User: The target is [ribosomal protein bS18]-alanine N-acetyltransferase from Gammaproteobacteria: MKIELLSPHDVAAVLQIEQQANLYPWQQSAFLSSFADSYFSYKLLDNSGSIVGFYIAQLILEQLELFNICVAQAEQGKGYGRILLQHFLQEGAARGASEVFLEVRSSNLAAIALYQRYGFTKTGLRKGYYVSSSGKEDALLMSCIL

The starting antibody Fv, numbered sequentially along each chain, is: VH: QVQLQESGPGLVKPSETLSLTCTVSGFSASKASVHWVRQAPGKGLEWLGVITPQGITYYNTPFTSRLTISVDTSKNQFSLKLSSVTAADTAVYYCARLPTFRGHHWGQGTLVTVSS VL: EIVLTQSPDFQSVTPKEKVTITCRASQSVRDRLHWYQQKPDQSPKLLIKHASTLESGIPSRFSGSGSGTDFTLTINSLEAEDAATYYCQQSQSNPVTFGQGTKLEIK

This is the structural model for those sequences.
């Protein structure tokens, strides 16, 4: 397993992963914006060089935001989300981030539990922020200190 | 007042492990990332790595096989171990909080000499 | 890894003169460049963070400017206590890197 910077050449592959893993995936334009130099975004590769997951992060001054973290549907349940999250925190610390923010679907109990294990706490709620199969779903806001 | 203080043996034999402790006060070891930086005599500053409040480490590429950074939050202490040392590892070693809104602070540094 | 190149390596300066030290990055670091002062047998002391923000307690004669790849530290009216080695440091990309240093001495 290797972790490498996301390249513009990877957009088609990560878009496919996003579309398969999320009901309401990011559009291509969102991924293309992630190559501005305030971002640091990484992909996780298996031993064959295939992308199995990625994250999109932005650091402005000392405020770090995790915009997207995604594991290919077929590769879920193997601890790859944890590997990506650990790497994101390592990079944030080296780059001088002091606070980390993310938003997560309130129904995503596994992700919330993972974030809490890494020191994230609930800081707010955005009612009806996400579209879901049952209509609308709240976004849980979480943060931690680095 | 925030303070960091490095301690450990000043002399280490070649091929052995360099071991240092950074004792912190004025903040909890669980509340800030701590970096290790070294400076060979008369030379510039070299970043070694970082440990996060969550205990996650990152090591600069030249040191990945030899360096271990750890934390003991009950003692408010960070540790550095560098294995298989040579004379090239002779340096002043610092633990530091690099610039953040939460502050910055460098320890006073401790000289480690690698010599027979 | 991002290489930071300072200029000059060494400068002998007269008190009250304006001094400039430059730091050039091998690729853009945005504003994520910091300046330190180090006196003999002391740890580095932060002067400027994020290219231009003066750290609390640092005299106003120090200032920083630049963005991207080219940065300048300015000492507007040098004092004898400013004799030291100055380092730039970037936090844009992992690993953290420092410039090679600029030593200022008093004539």
């Amino acid at each position: 397993m290797k972790i490498e910077l996301l390249s513009p050449h990877d957009v088609a592959a990560v878009l496919q992963i996003e579309q398969q893993a999320n009901l309401y995936p990011w559009q291509q334009s969102a991924f293309l914006s992630s190559f501005a130099d305030s971002y640091f975004s990484y992909k996780l590769l298996d031993n064959s060089g295939s992308i199995v997951g990625f994250y999109i992060a932005q650091l402005i001054l000392e405020q770090l935001e995790l915009f997207n973290i995604c594991v290919a549907q077929a590769e879920q349940g193997k601890g790859y989300g944890r590997i990506l999250l650990q790497h994101f925190l390592q990079e944030g610390a080296a780059r001088g981030a002091s606070e980390v923010f993310l938003e997560v679907r309130s129904s995503n109990l596994a992700a919330i539990a993972l974030y809490q294990r890494y020191g994230f706490t609930k800081t707010g709620l955005r009612k009806g922020y996400y579209v879901s199969s049952s209509g609308k779903e709240d976004a849980l806001l979480m943060s931690c200190i680095l | 007042q925030v303070q960091l203080q490095e301690s450990g043996p000043g002399l280490v034999k070649p091929s052995e492990t360099l071991s240092l402790t950074c004792t912190v006060s004025g903040f909890s070891a669980s509340k800030a990332s701590v970096h290790w930086v070294r400076q060979a005599p008369g030379k510039g500053l070299e970043w070694l790595g970082v440990i996060t409040p969550q205990g996650i480490t990152y090591y600069n590429t030249p040191f990945t096989s030899r360096l271990t950074i750890s934390v003991d939050t009950s003692k408010n202490q960070f540790s550095l171990k560098l294995s298989s040392v040579t004379a090239a590892d002779t340096a002043v070693y610092y633990c530091a909080r690099l610039p953040t809104f939460r502050g910055h602070h460098w320890g006073q540094g401790t000289l480690v000499t690698v010599s027979s | 890894e991002i290489v930071l190149t300072q200029s000059p390596d060494f400068q002998s300066v007269t008190p009250k003169e304006k001094v400039t030290i430059t730091c050039r990055a091998s690729q853009s670091v945005r504003d994520r460049l910091h300046w330190y002062q180090q006196k003999p047998d002391q740890s580095p002391k932060l002067l400027i963070k994020h290219a231009s923000t003066l750290e609390s307690g640092i005299p106003s004669r120090f200032s920083g400017s630049g963005s991207g790849t080219d940065f300048t530290l300015t000492i507007n009216s040098l004092e004898a206590e400013d004799a030291a080695t100055y380092y730039c440091q970037q936090s844009q990309s992992n690993p953290v890197t420092f410039g090679q240093g600029t030593k200022l001495e008093i004539k």

Expert: All structures and binding outcomes here are predictions, with no measurements behind them.

User: Heavy Q54 rests against target Y118 and hydrogen-bonds to the target's I145 backbone. Evaluate the effect of heavy Q54→N.

Expert: Predicted affinity decreases sharply, and no reliable pose emerges. Asparagine is one methylene shorter, so it may not reach that backbone. The start remains the running best.

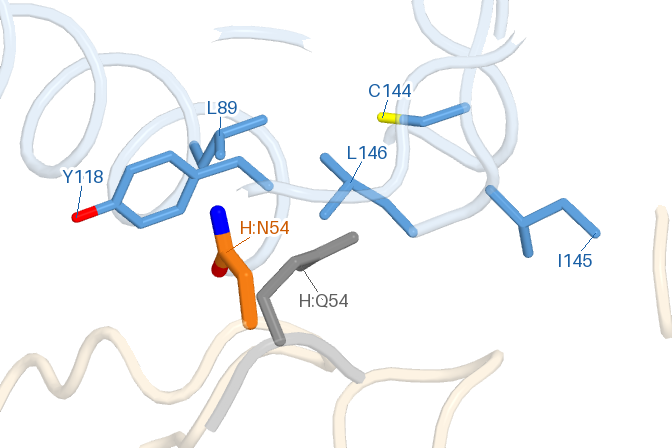
Heavy Q54→N overlaid on the earlier pose near target Y118 and I145, with the old side chain gray, the new orange and target residues blue. Dashes in these pictures mark polar contacts in a single prediction; the text counts only contacts that most of the models share.

User: Light R32 touches target L59 and bonds to the L61 and R95 backbones. Should I expect heavy Q54→K/light R32→Y to boost binding?

Expert: No, expect a decline. The binder sits differently, with heavy K54 at target A94 and G96, and light Y32 at target I60 and E65. Neither edit can be blamed alone.

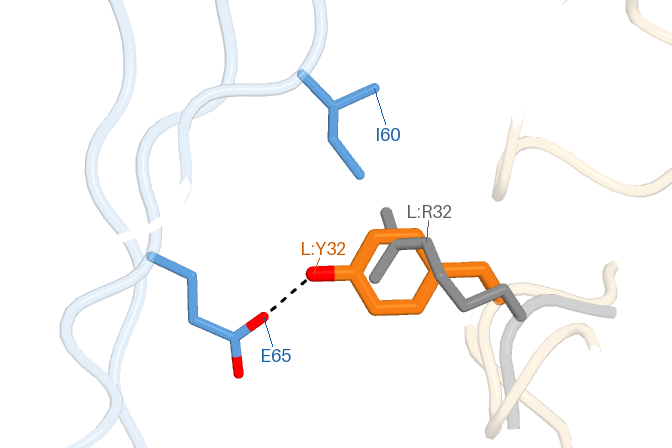
Light R32→Y near target I60 and E65, with the old binder overlaid on the new pose.

User: Light S91 lies against target R95. What would you expect from light S91→I?

Expert: Expect stronger binding, probably. Isoleucine meets the same residue, and its larger nonpolar surface may better cover the arginine's hydrocarbon stem. This becomes the running best.

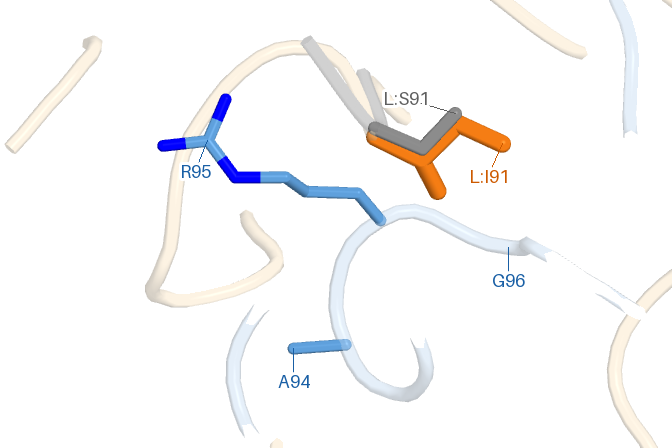
Light S91→I beside target A94, R95 and G96.

User: Heavy P53 touches target L146, and the light Q92 backbone bonds to target R95. Is heavy P53→Y/light Q92→D neutral for binding?

Expert: No, it is predicted to be very detrimental. Light D92 keeps the backbone bond, but heavy Y53 finds no stable contact, and heavy Q54, I56 and R102 each lose a contact. Replacing the rigid proline may unsettle CDR-H2, while the new aspartate may repel target D37.

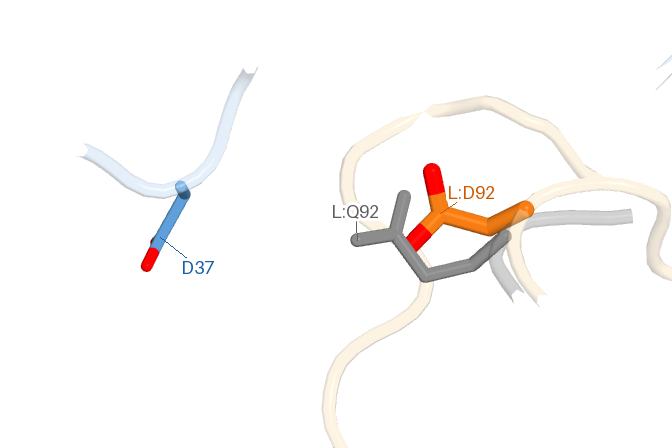
Light Q92→D beside target D37.

User: Heavy T52 touches target L146, and light I91 touches target R95. Can heavy T52→R/light I91→S be regarded as beneficial?

Expert: No, it is modelled as highly detrimental, with no dependable pose. The starting design docks with light S91, which implicates the arginine, probably too bulky beside target L146.

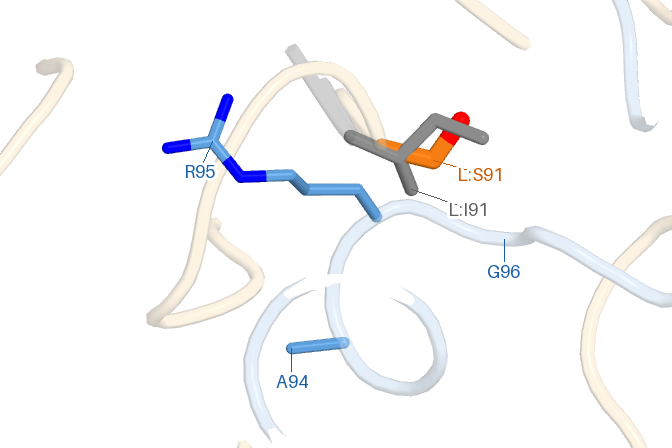
Light I91→S overlaid on the earlier pose near target R95.

User: Light R32 contacts target L59, L61 and R95, while light N94 bonds to target E91 and touches A94. Evaluate light R32→Y/N94→S.

Expert: Predicted affinity increases, and both edits join the running best. Light Y32 lies against target L59 and L61, bonding to the latter's backbone. Light S94 still bonds to target E91, and its smaller size may admit heavy Y58, which now reaches target E91 and A94. Either edit could be responsible.

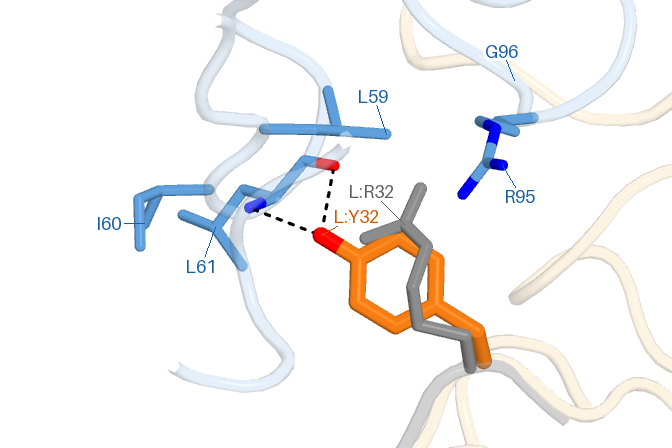
Light R32→Y among target L59, L61 and R95.

User: Heavy A32 has no stable contact, and heavy Q54 still meets target Y118 and I145. Should I expect heavy A32→S/Q54→N to boost binding?

Expert: No, expect a decline. Heavy S32 only grazes target L146, and heavy N54 bonds to the backbone of target Y118 instead of I145. The shorter amide again seems a poor substitute.

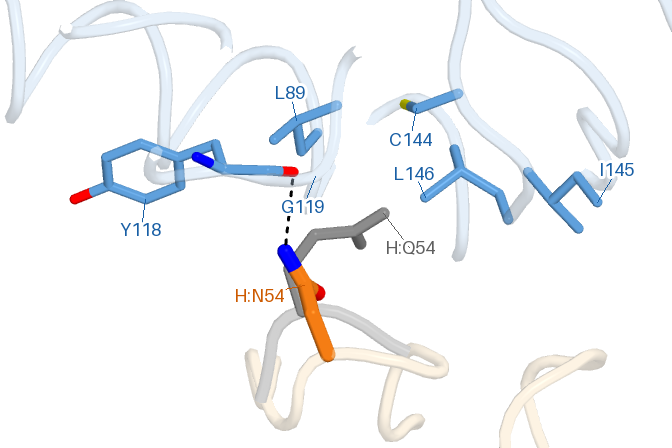
Heavy Q54→N near target Y118 and I145.

User: Light V96 only brushes target A94. What would you expect from heavy A32→S/light V96→P?

Expert: Expect stronger binding, so both edits carry forward. Light P96 settles against target A94, while heavy S32 grazes target L146. Heavy P99 gains target G96, and heavy T100 trades target S98 for hydrogen bonds to E62. Proline may brace the neighbouring loops, though its contribution is not isolated.

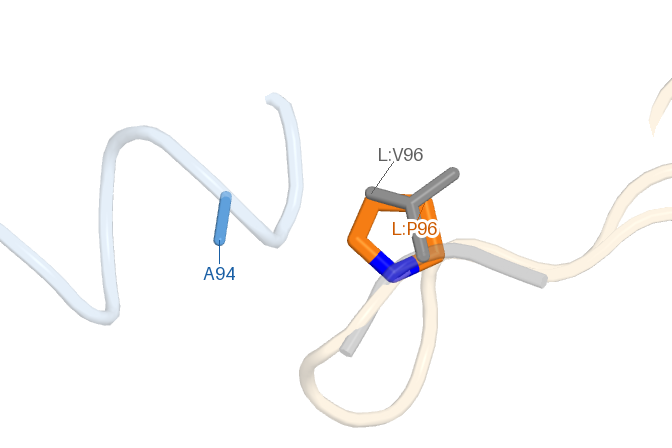
Light V96→P beside target A94.

User: Heavy H35 makes only glancing contact with target A93 and A94. Is heavy H35→I neutral?

Expert: No, it is predicted to be detrimental. Isoleucine makes no lasting contact, and heavy Q54, I56 and Y58 each lose an interaction. The histidine probably helps position CDR-H2.

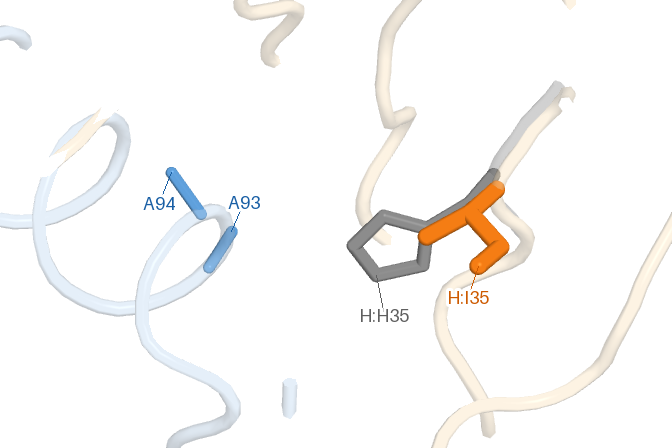
Heavy H35→I near target A93 and A94.

User: Heavy Y58 covers target Q90, E91 and A94. Light R30 bonds to the target's D37 and L59 backbones and touches S38. Can heavy Y58→A/light R30→N be regarded as beneficial?

Expert: No, computed binding is far weaker. Heavy A58 retains only target Q90, and light N30 only target D37. Both replacements appear too short to span their sites, and CDR-H3 loses contacts too.

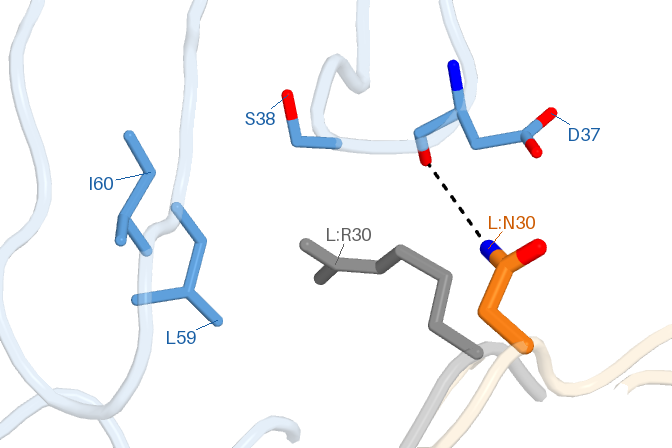
Light R30→N near target D37, S38 and L59.

User: Heavy I56 nestles among target Q86, L89, Q90 and Y118, and light S94 bonds to target E91. Evaluate heavy I56→V/light S94→N.

Expert: Modelled affinity decreases. Valine no longer reaches target L89. Light N94 bonds to target E91, but heavy Y58 loses that partner. Looser hydrophobic packing and competition for the glutamate could both contribute.

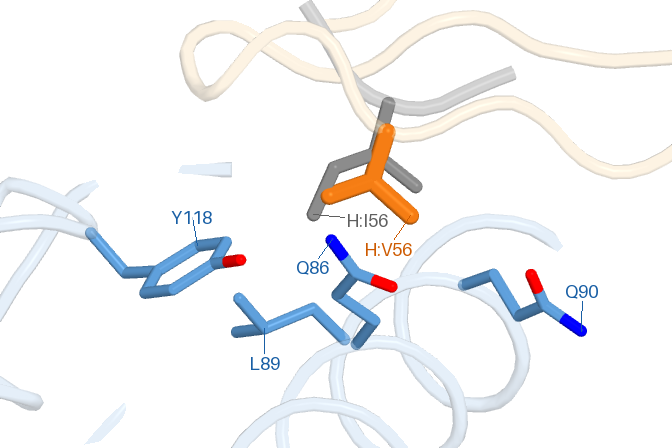
Heavy I56→V among target Q86, L89, Q90 and Y118.

User: Heavy I56 fills that same site, and light Y32 bonds to the target's L59 and L61 backbones. Should I expect heavy I56→G/light Y32→F to boost binding?

Expert: No, a decline is likely. Glycine merely skims target Q90. Phenylalanine lies against target L59, I60 and L61 but lacks the hydroxyl for those bonds. Either loss could explain the result.

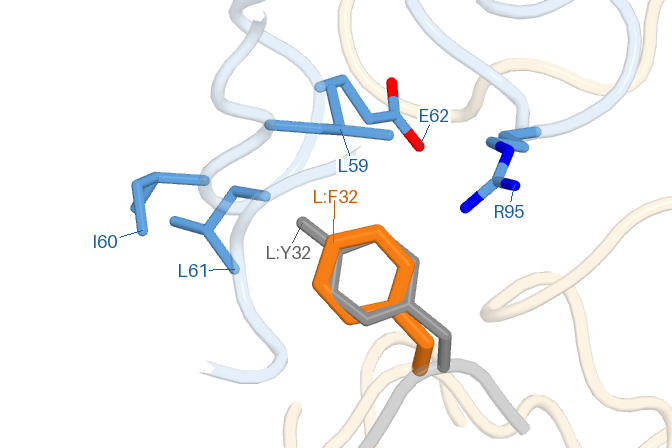
Light Y32→F beside target L59, I60 and L61.

User: With heavy Q54 bonded to target I145 and light S94 to target E91, what would you expect from heavy Q54→R/light S94→N?

Expert: Expect much weaker binding, without a credible pose. Other designs dock with light N94, so suspicion falls on the arginine, whose size and charge may not suit the glutamine's site.

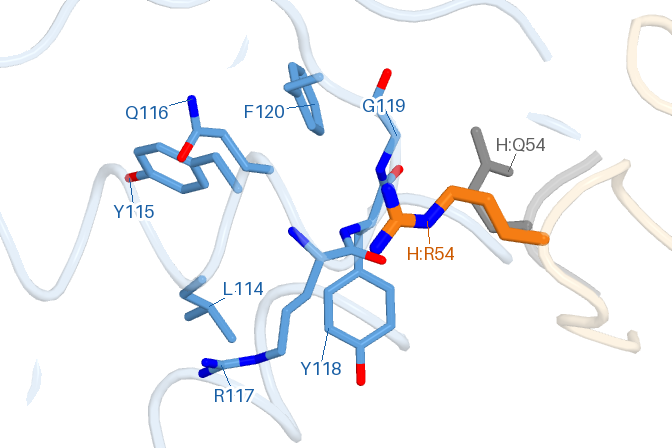
Heavy Q54→R overlaid on the earlier pose near target R117 and Y118.

User: Heavy Q54 and light R30 both bond to the target's backbone. Is heavy Q54→R/light R30→N neutral?

Expert: No, it is predicted to be strongly detrimental, again with no settled pose. Light N30 allows docking in an earlier round, so heavy R54 is the likelier obstacle, perhaps through crowding or repulsion near target R117.

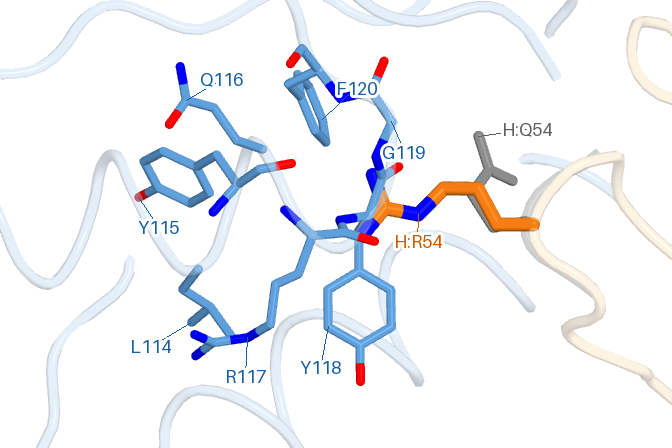
Heavy Q54→R overlaid on the earlier pose beside target residues L114 to F120.

User: Heavy S33 grazes target A93 and L146, while light Y32 holds target L59 and L61. Can heavy S33→A/light Y32→R be regarded as beneficial?

Expert: No, it is predicted to be inconsequential, and the running best stands. Heavy A33 still grazes target L146. Light R32 touches target L59 and bonds to the L61 and R95 backbones, while CDR-H3 loses contacts with target G96 and E62. The contacts do not clearly explain the tie.

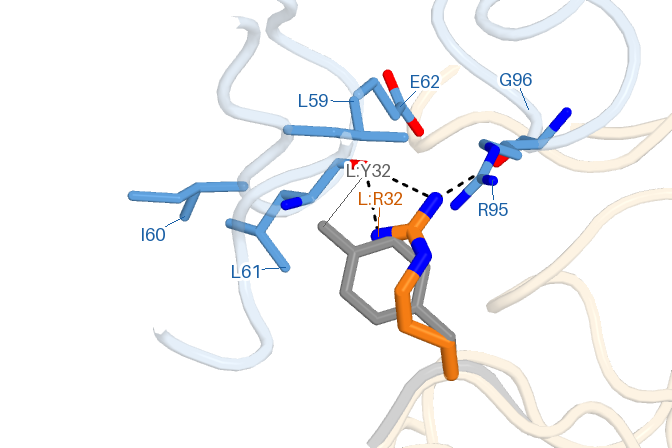
Light Y32→R among target L59, L61 and R95.

User: Heavy P53 rests on target L146, and light R30 bridges target D37 and L59. Evaluate heavy P53→G/light R30→I.

Expert: Predicted affinity decreases greatly. Glycine loses target L146, and isoleucine touches target D37 without hydrogen bonding. A floppier CDR-H2 and the missing bridge are both plausible causes.

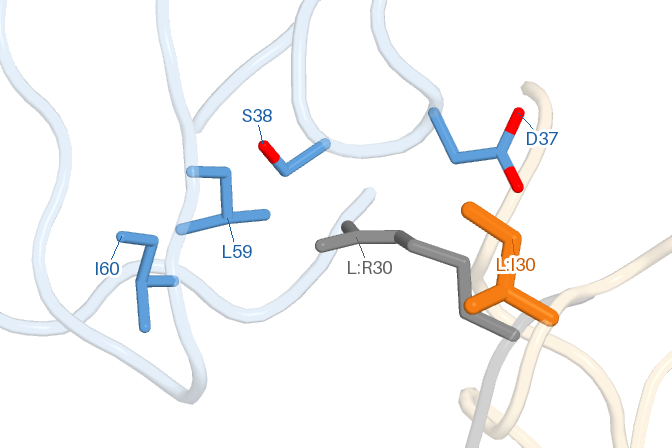
Light R30→I near target D37, S38 and L59.

User: Heavy S33 sits lightly by target A93 and L146, and light S94 bonds to target E91. Should I expect heavy S33→D/light S94→D to boost binding?

Expert: No, expect a steep decline, with no trustworthy pose. One carboxylate would face target E91 and the other a nonpolar patch, so charge repulsion and the cost of shedding water may both matter.

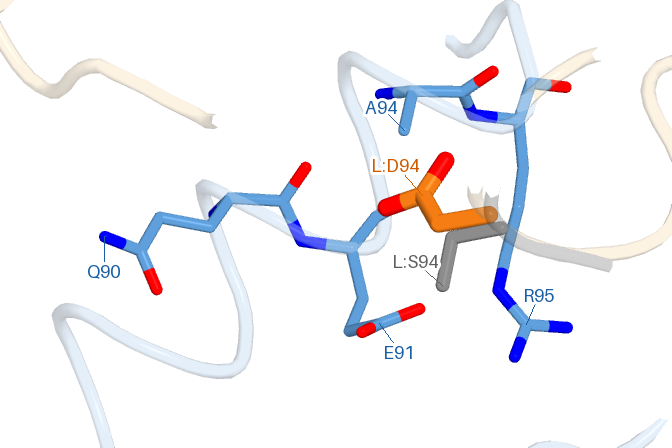
Light S94→D overlaid on the earlier pose near target E91.

User: Which design is best overall, and what does this target want?

Expert: The best carries heavy A32→S and light R32→Y/S91→I/N94→S/V96→P: VH: QVQLQESGPGLVKPSETLSLTCTVSGFSASKSSVHWVRQAPGKGLEWLGVITPQGITYYNTPFTSRLTISVDTSKNQFSLKLSSVTAADTAVYYCARLPTFRGHHWGQGTLVTVSS VL: EIVLTQSPDFQSVTPKEKVTITCRASQSVRDYLHWYQQKPDQSPKLLIKHASTLESGIPSRFSGSGSGTDFTLTINSLEAEDAATYYCQQIQSSPPTFGQGTKLEIK

It is predicted to bind far better than the start, with a confidently modelled interface.

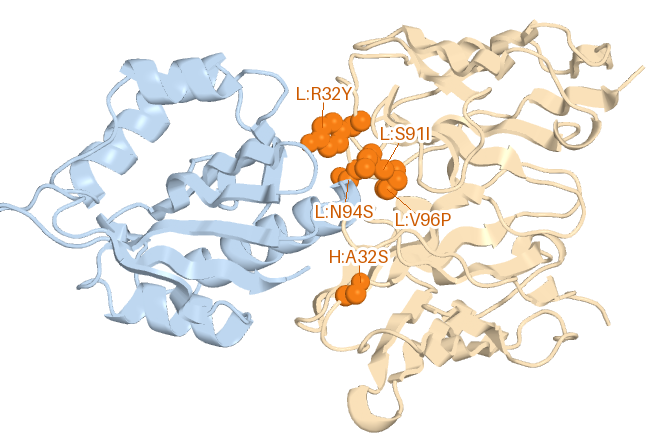
The final complex, with the target pale blue, the binder pale orange and side chains differing from the start as orange spheres.

On the heavy chain, the predictions favor preserving CDR-H2: compact T52 and rigid P53 against target L146, and the long, neutral amide of heavy Q54 reaching the target's I145 backbone. Hydrophobic heavy I56 and aromatic heavy Y58 cover the target helix from Q86 to A94, apparently supported by heavy H35. Heavy T100 and F101 add hydrogen bonds to target E62.

On the light chain, they favor a long hydrogen-bond donor at R30, bridging target D37 and L59, and tyrosine at light 32, although arginine appears workable. Nonpolar light I91 and P96 suit target R95 and A94, while small, polar light S94 shares target E91 with heavy Y58.

They disfavor asparagine or a positive charge at heavy 54, arginine at heavy 52 and isoleucine at heavy 35. On the evidence of paired edits, they also argue against replacing heavy P53, shrinking heavy I56, heavy Y58 or light R30, and placing aspartate at heavy 33, light 92 or light 94.